A surface that mixes exposed hydrophobic side chains with lysines and polar backbone groups poses a double problem: a binder has to cover the nonpolar patches while giving partners to the polar groups it takes out of water. The target here, the mercuric transport protein periplasmic component from Eubacteriales, presents such a surface to an antibody Fv. All structures and outcomes below are computed, and none rests on a binding measurement.

Target sequence: MKKIYALGDVTCSHCAQVMETKMSAIPGVTSAMISFKLKKVTVNMDDDKEAEVESQVLNLIENPVYCKTCPNR

Starting Fv: VH: EVQLVESGGGLVQPGGSLRLSCAASGFTFSDYEMNWVRQAPGKGLEWVSYIVDDGSSTYYADSVKGRFTISRDNAKNSLYLQMNSLRAEDTAVYYCARDGEEEVQGYDILYMEYWGQGTLVTVSS VL: DIVMTQSPLSLPVTPGEPASISCRSSQSVEFEEGLNLLDWYLQKPGQSPQLLIYLASKRASGVPDRFSGSGSGTDFTLKISRVEAEDVGVYYCMQSFSGSTFGQGTRLEIK

The two are predicted to dock like this:
């Protein structure tokens, strides 16, 4: 299945790439792709993993502690 | 009338630095997202970088990440591209481009509506 | 990265005849049903690029109605119903679903 999530304040392409990589590593995720001009992420996932995946995706969006510094700023 | 004028291109040695400028007029610059796009001589188009209207978010192509920095000064109606650690493959005409915007299905869709004339950067020994 | 592949790379056309340019993406660029993040640009000889089509099928301001775009997902087409001499140049597709990447270009020439 495919779901689209709104991104918060992602301030640079480095942090966007880190977030995308972490989402792609979630069990049950087949792909995660950020559309940076739309401020959205598109996540494809196994149909039977929706609740588990969504909880982790929303946590990554809402708690961006994994990326505190943007290089090239 | 919308106008975008690039400047600052020239000849530079590999490993050198150059700063490009894009002067905007005929619209409220601070309302619009901006892009840099380049074209190597005889080659196709390559998107380089993007900056949001208030300058708070920036994005780069992998080929320039870590070497190029996009910035803007909304008080001066100007867009910039700082290019460091230049390589021969960075030789290109550099265009600035202003996004247009349209709301479609609840999304604000952006597209590169207006383009400048370009400025040539040559990286050669 | 999403790779954009255009065909043909060179397209000689007799004036008044139709032309068709294909653009294929390595992954779907359909963001939501009916929303394909695929644009078309024309670069006329000696000029800067200009926007022709956005969202796969919407004509930009001032673009003649002989230009039309269609397709979805991974397969897109630009059509010119009757080619005119002013249509000469290089046509590029571009996706904006993940980053922004151009196709390699299609050179349209009058034969």
């Amino acid at each position: 299945m495919k779901k689209i999530y709104a991104l918060g304040d992602v301030t640079c392409s480095h942090c966007a790439q880190v977030m995308e990589t972490k989402m792609s590593a979630i069990p049950g995720v087949t792909s995660a792709m950020i559309s940076f001009k739309l401020k959205k992420v598109t996540v494809n996932m196994d149909d039977d993993k929706e609740a588990e995946v969504e909880s982790q995706v929303l946590n990554l969006i809402e708690n961006p502690v994994y990326c505190k510094t943007c290089p090239n700023r | 009338e919308v106008q975008l004028v690039e400047s600052g291109g020239g000849l530079v040695q590999p490993g050198g630095s150059l700063r490009l400028s894009c002067a905007a007029s005929g619209f409220t610059f601070s309302d619009y997202e901006m892009n840099w796009v380049r074209q190597a001589p005889g080659k196709g188009l390559e998107w380089v970088s993007y900056i949001v209207d208030d300058g708070s978010s920036t994005y780069y192509a992998d080929s320039v990440k870590g070497r190029f920095t996009i910035s803007r000064d909304n008080a001066k109606n100007s867009l910039y591209l700082q290019m460091n650690s230049l390589r021969a493959e960075d030789t290109a005409v550099y265009y600035c481009a202003r996004d247009g915007e349209e709301e479609v299905q609840g999304y604000d869709i952006l597209y590169m509506e207006y383009w400048g004339q370009g400025t040539l950067v040559t990286v050669s020994s | 990265d999403i790779v954009m592949t255009q065909s043909p790379l060179s397209l000689p056309v007799t004036p008044g005849e139709p032309a068709s340019i294909s653009c294929r993406s390595s992954q779907s660029v359909e963001f939501e049903e009916g929303l394909n993040l695929l644009d078309w640009y024309l670069q006329k000889p000696g000029q800067s690029p200009q926007l022709l089509i956005y969202l796969a099928s919407k004509r930009a301001s001032g673009v003649p109605d002989r230009f039309s775009g269609s397709g979805s997902g991974t397969d897109f087409t630009l059509k010119i119903s009757r080619v005119e001499a002013e249509d000469v140049g290089v046509y590029y597709c571009m996706q904006s679903f993940s980053g922004s990447t151009f196709g390699q270009g299609t050179r349209l020439e009058i034969k």

Binder residues carry the prefix H: (heavy) or L: (light), target residues have none, and numbering runs sequentially along each chain. Each candidate is made from, and compared with, the reference, meaning the best design so far.

The first candidate carries L:F97M in CDR-L3, where phenylalanine lies against Met33 and Thr42 and its backbone hydrogen-bonds to Ser35. Computed binding is essentially unchanged, and the reference stays. Methionine keeps these contacts and L:Ser98 now meets Met33, suggesting that this patch does not require an aromatic ring.

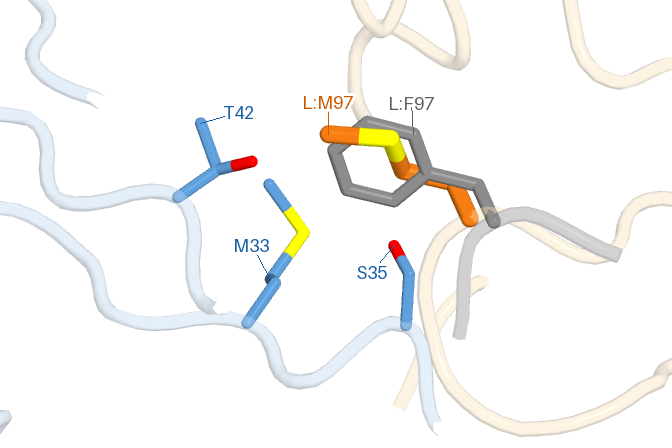
L:F97M beside Met33, Ser35 and Thr42, with the old side chain gray, the new one orange and target residues blue. In every panel, a dashed line is a polar contact in that particular model; only those that persist from model to model count as bonds in the text.

In H:S56E/H:S57Y/H:D108F, the main contact concerned is H:Ser57, which hydrogen-bonds to the Val10 backbone and rests on Thr11. H:Ser56 only grazes Thr11 and Arg73, as H:Asp108 does Leu38. The candidate scores far below the reference and yields no reliable complex. Tyrosine may crowd the target loop, although its effect is not isolated.

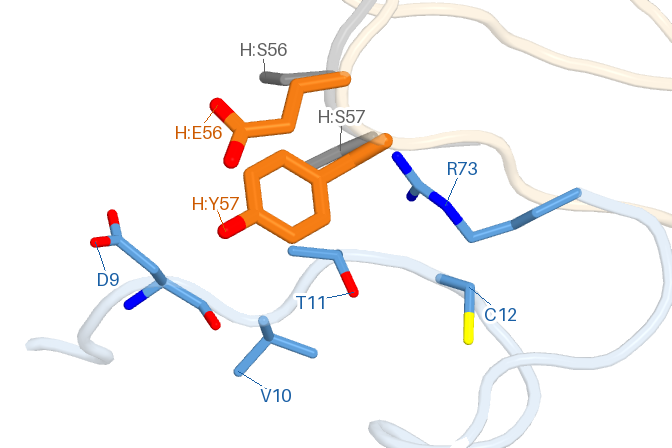
H:S57Y and H:S56E overlaid on the reference pose, near Val10, Thr11 and Arg73.

H:T58K alters a CDR-H2 residue whose backbone pairs with those of Thr11 and Ser13. It comes out level in the prediction and is not retained. Lysine preserves the pairing and adds a hydrogen bond to the Arg73 backbone, apparently of little value.

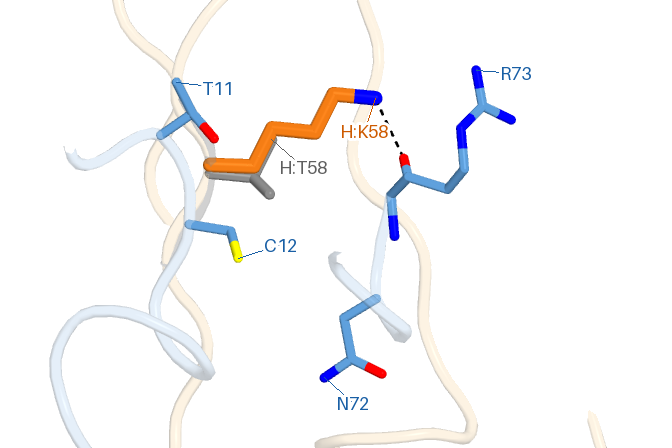
H:T58K with Thr11, Cys12, Asn72 and Arg73.

H:N35E/L:F31S/L:G99F replaces an asparagine hydrogen-bonded to Lys37, a phenylalanine that covers Ile4, Leu38 and Lys40 and bonds through its backbone to Lys2, and a glycine skimming Ile34 and Phe36. Computed binding goes down sharply, leaving no dependable pose. Loss of the phenylalanine's nonpolar cover is one plausible cause.

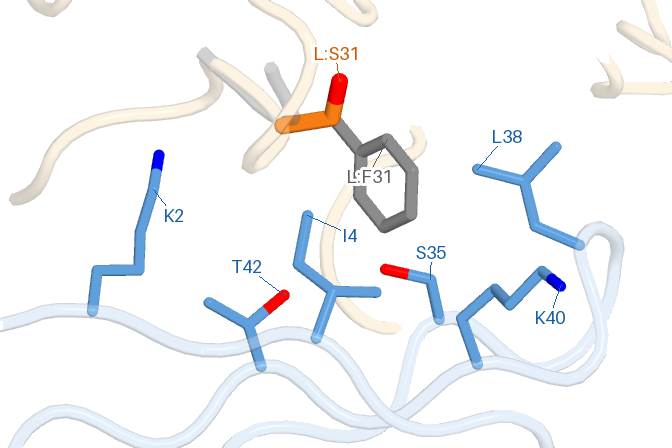
L:F31S on the reference pose, among Lys2, Ile4, Leu38 and Lys40.

The next candidate is H:Y59H/H:D108N/L:S98F. H:Tyr59 bonds to the Val10 backbone and contacts Cys12, Ser13 and Phe36, whereas H:Asp108 and L:Ser98 scarcely reach the target. It underperforms heavily in silico, and its placement is uncertain. Histidine may be too short to reproduce the tyrosine's contacts, though the other mutations could contribute.

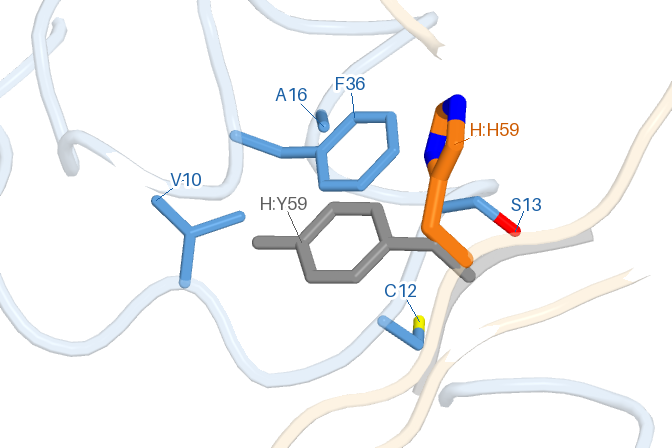
H:Y59H on the reference pose, with Val10, Cys12, Ser13 and Phe36.

H:Y50K/H:S57G/H:D108F changes the tyrosine lying against Phe36 and Lys37, the serine at Val10 and Thr11, and the aspartate near Leu38. This is a far poorer predicted binder, without a trustworthy pose. Lysine would remove aromatic packing and put a positive charge near Lys37, which may account for part of the loss.

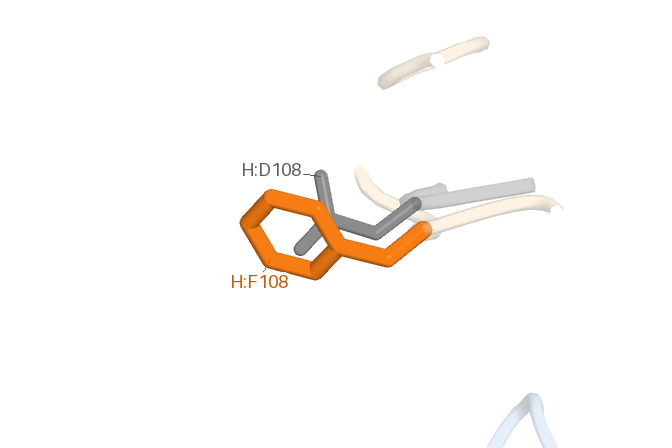
H:D108F on the reference pose, with no target residue close enough to draw.

L:S100P acts on a CDR-L3 serine that just brushes Phe36. The candidate comes out far behind in the prediction and cannot be placed with confidence. So faint a contact does not explain the result; proline may restrict the loop unfavorably in this particular sequence.

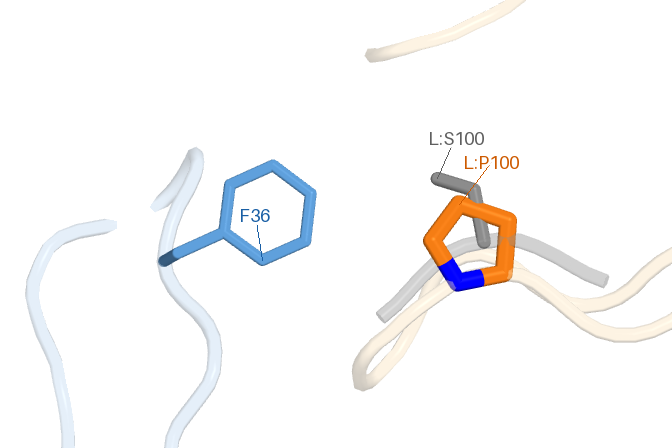
L:S100P next to Phe36.

L:G99W replaces the neighboring glycine, which has only marginal contact with Ile34 and Phe36. Computed binding goes up greatly, and this becomes the reference. Tryptophan spans Phe36 and the helical residues Ser13, Ala16 and Gln17, probably filling space that glycine leaves empty. H:Asp62 gains a hydrogen bond to Gln17, while L:Leu37 loses its packing against Leu38.

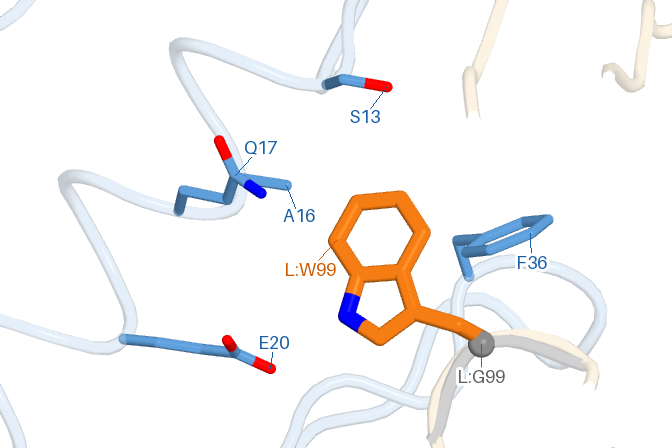
L:G99W with Ser13, Ala16, Gln17, Glu20 and Phe36.

L:L37V shortens that CDR-L1 leucine, now at the fringe of Leu38. The candidate scores below the reference. Valine remains equally peripheral, and L:Glu32 loses contact with Ile4, so the effect may be indirect, through the shape of the loop.

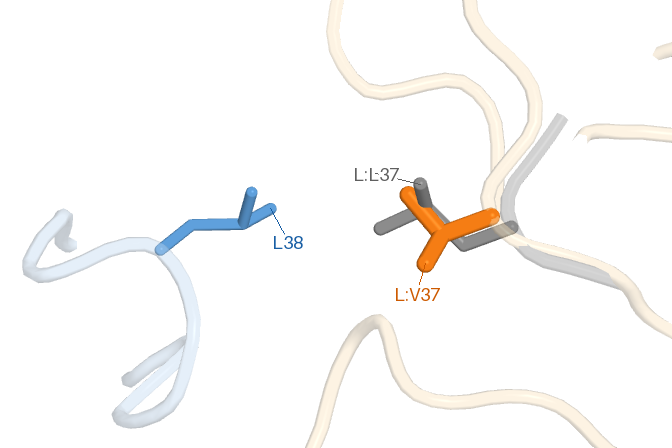
L:L37V near Leu38.

H:Y59N/H:I109V/L:F31Y alters the tyrosine at Val10 and Phe36, an isoleucine grazing Leu38, and the phenylalanine over Ile4, Leu38 and Lys40. It is a much poorer predicted binder, with no reliable pose. Removing the H:Tyr59 ring or adding a hydroxyl at a nonpolar patch could each be costly.

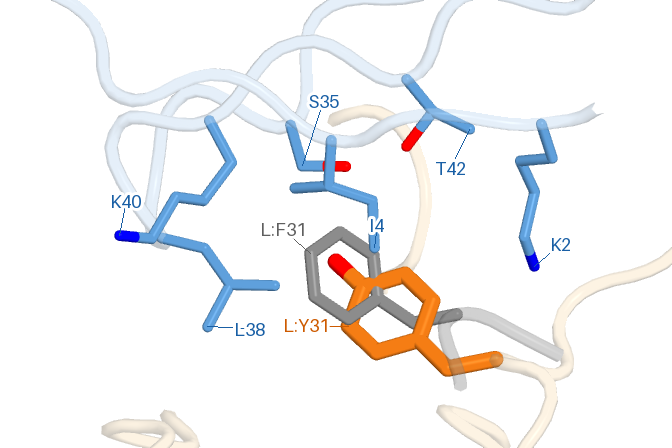
L:F31Y on the reference pose, among Lys2, Ile4, Leu38 and Lys40.

H:Y107D/H:L110Q/L:F97M changes CDR-H3 residues resting on Lys40 and Lys37, respectively, along with the phenylalanine at Met33 and Thr42. It outperforms the reference in silico and replaces it. H:Asp107 forms a salt bridge with Lys40, while H:Gln110 and L:Met97 keep their predecessors' contacts. H:Ile109 also settles against Leu38, and L:Ser98 against Met33. Since L:F97M alone is neutral in the starting design, the heavy-chain pair is the likelier source, perhaps through charge pairing.

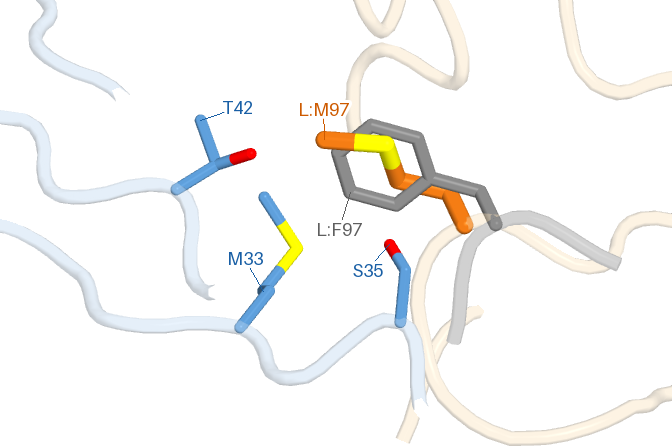
L:F97M with Met33, Ser35 and Thr42.

H:D107Y/L:M97F/L:W99K exchanges the aspartate paired with Lys40, the methionine on Met33 and Thr42, and the tryptophan against the helix. Computed binding goes down steeply. The restored aromatics resume their earlier contacts, but L:Lys99 packs only against Phe36. The salt bridge, the H:Asp62 bond to Gln17 and the H:Ile109 contact with Leu38 disappear, although L:Glu32 regains Ile4. Uncovering the helix probably contributes to the decline.

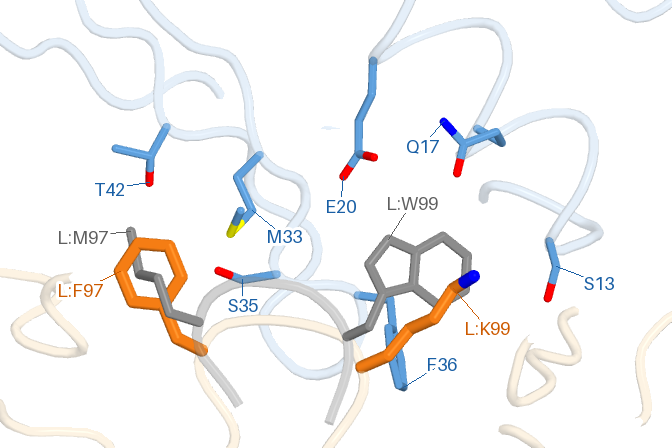
L:M97F and L:W99K with Ser13, Gln17, Met33, Phe36 and Thr42.

H:T58K is tested on the current reference, where threonine still pairs with the Thr11 and Ser13 backbones. It scores about the same and is set aside. Lysine keeps only the Ser13 bond, and side-chain identity seems to matter little here.

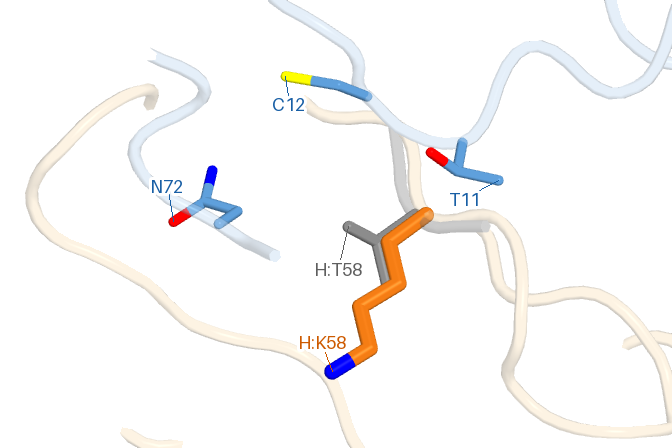
H:T58K with Thr11, Cys12 and Asn72.

H:Y50R/H:D107W/L:M97Y replaces the tyrosine on Phe36 and Lys37, the partner of Lys40, and the methionine on Met33 and Thr42. It comes out far behind in the prediction, with no credible complex. A positive charge near Lys37 and removal of the salt bridge are both possible causes.

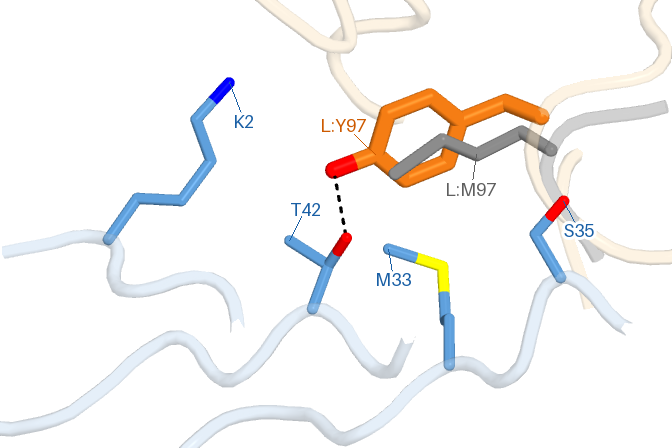
L:M97Y on the reference pose, with Lys2, Met33, Ser35 and Thr42.

H:S56V/H:S57R/L:F31R changes the serines beside Thr11 and the phenylalanine covering Ile4, Leu38 and Lys40. The candidate underperforms by a wide margin in silico, and its pose is unresolved. Arginine near Lys2 and Lys40 may be repelled, and bulk at H:57 may again interfere.

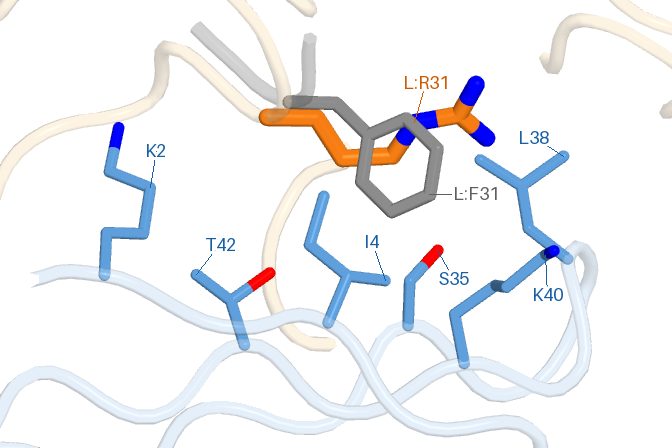
L:F31R on the reference pose, among Lys2, Ile4, Leu38 and Lys40.

H:S57A/H:T58K/L:S100P alters the serine bonded to Val10, the threonine paired with Thr11 and Ser13, and a light-chain serine that now lacks steady target contact. It scores above the reference and is carried forward. Alanine gives up the Val10 bond but stays on Thr11, lysine keeps the backbone pairing, and proline meets Phe36. L:Trp99 adds a hydrogen bond to Ser13 and contact with Ile34, L:Gln27 reaches Met33, and H:Tyr59 leaves Cys12. Proline, strongly unfavorable in the starting design, may suit a loop containing tryptophan, but no mutation can be credited alone.

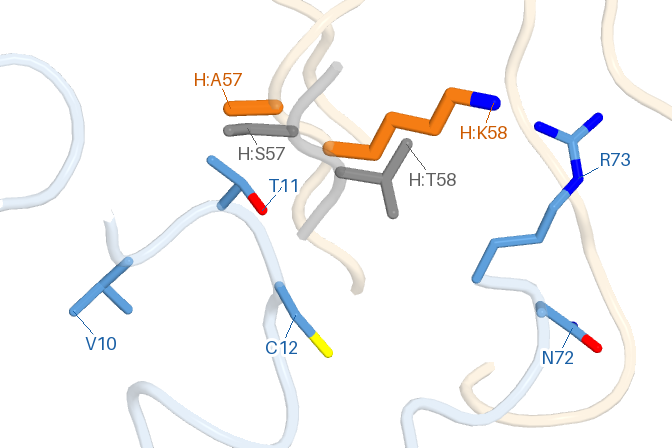
H:T58K and H:S57A with Val10, Thr11, Cys12, Asn72 and Arg73.

H:A57G/H:I109V/L:P100F changes residues that touch Thr11, Leu38 and Phe36, respectively. Computed binding goes down markedly, and no pose is dependable. Trimming the heavy-chain side chains may loosen packing, while phenylalanine may crowd Phe36.

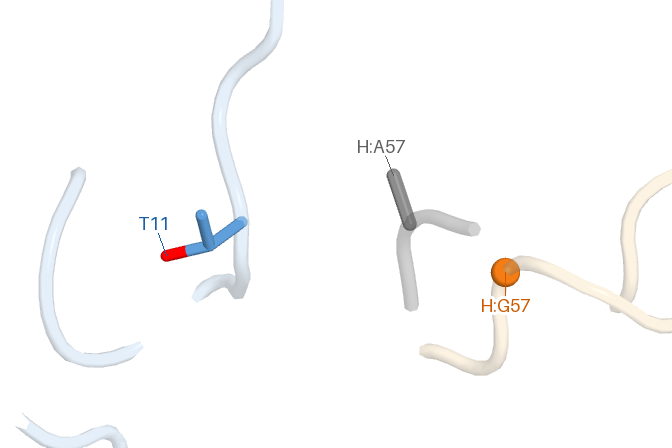
H:A57G on the reference pose, beside Thr11.

The best design overall carries H:S57A/H:T58K/H:Y107D/H:L110Q/L:F97M/L:G99W/L:S100P. It is a far better predicted binder than the starting Fv, and its interface is modelled with confidence.

Final Fv: VH: EVQLVESGGGLVQPGGSLRLSCAASGFTFSDYEMNWVRQAPGKGLEWVSYIVDDGSAKYYADSVKGRFTISRDNAKNSLYLQMNSLRAEDTAVYYCARDGEEEVQGDDIQYMEYWGQGTLVTVSS VL: DIVMTQSPLSLPVTPGEPASISCRSSQSVEFEEGLNLLDWYLQKPGQSPQLLIYLASKRASGVPDRFSGSGSGTDFTLKISRVEAEDVGVYYCMQSMSWPTFGQGTRLEIK

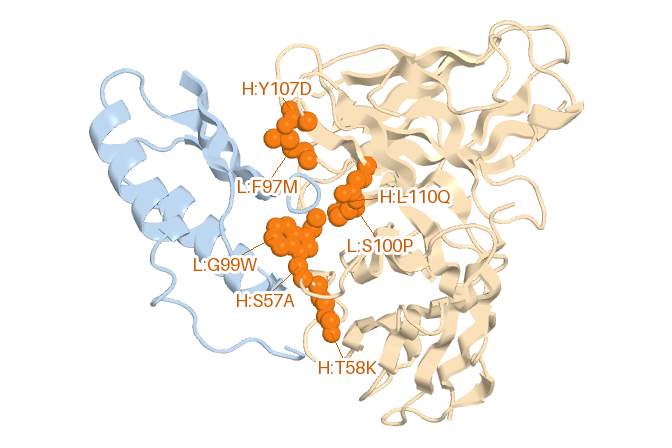
The final complex, with the target pale blue, the binder pale orange and side chains that differ from the start as orange spheres.

The predictions favor broad cover of Phe36 and the adjoining helix. Tryptophan at L:99 is the clearest single gain, and it joins H:Trp47, H:Tyr50 and H:Tyr59 around Phe36. They also favor nonpolar side chains over the strands, with phenylalanine at L:31 for Ile4 and nearby Leu38, and methionine or phenylalanine at L:97 for Met33 and Thr42. The target's lysines are best met by acidic or polar partners: H:Asp99, H:Asn35 and H:Gln110 at Lys37, and H:Asp107 at Lys40. Near Thr11, the preferred designs keep serine or alanine at H:57 and backbone pairing through H:58.

The predictions disfavor shortening L:Leu37, and they support proline at L:100 only in the later context that includes L:Trp99. Other changes to avoid, on the weaker evidence of combined mutations, are positive charges at H:50, L:31 or L:99, replacement of H:Tyr59 or L:Phe31, and glycine or bulky residues at H:57.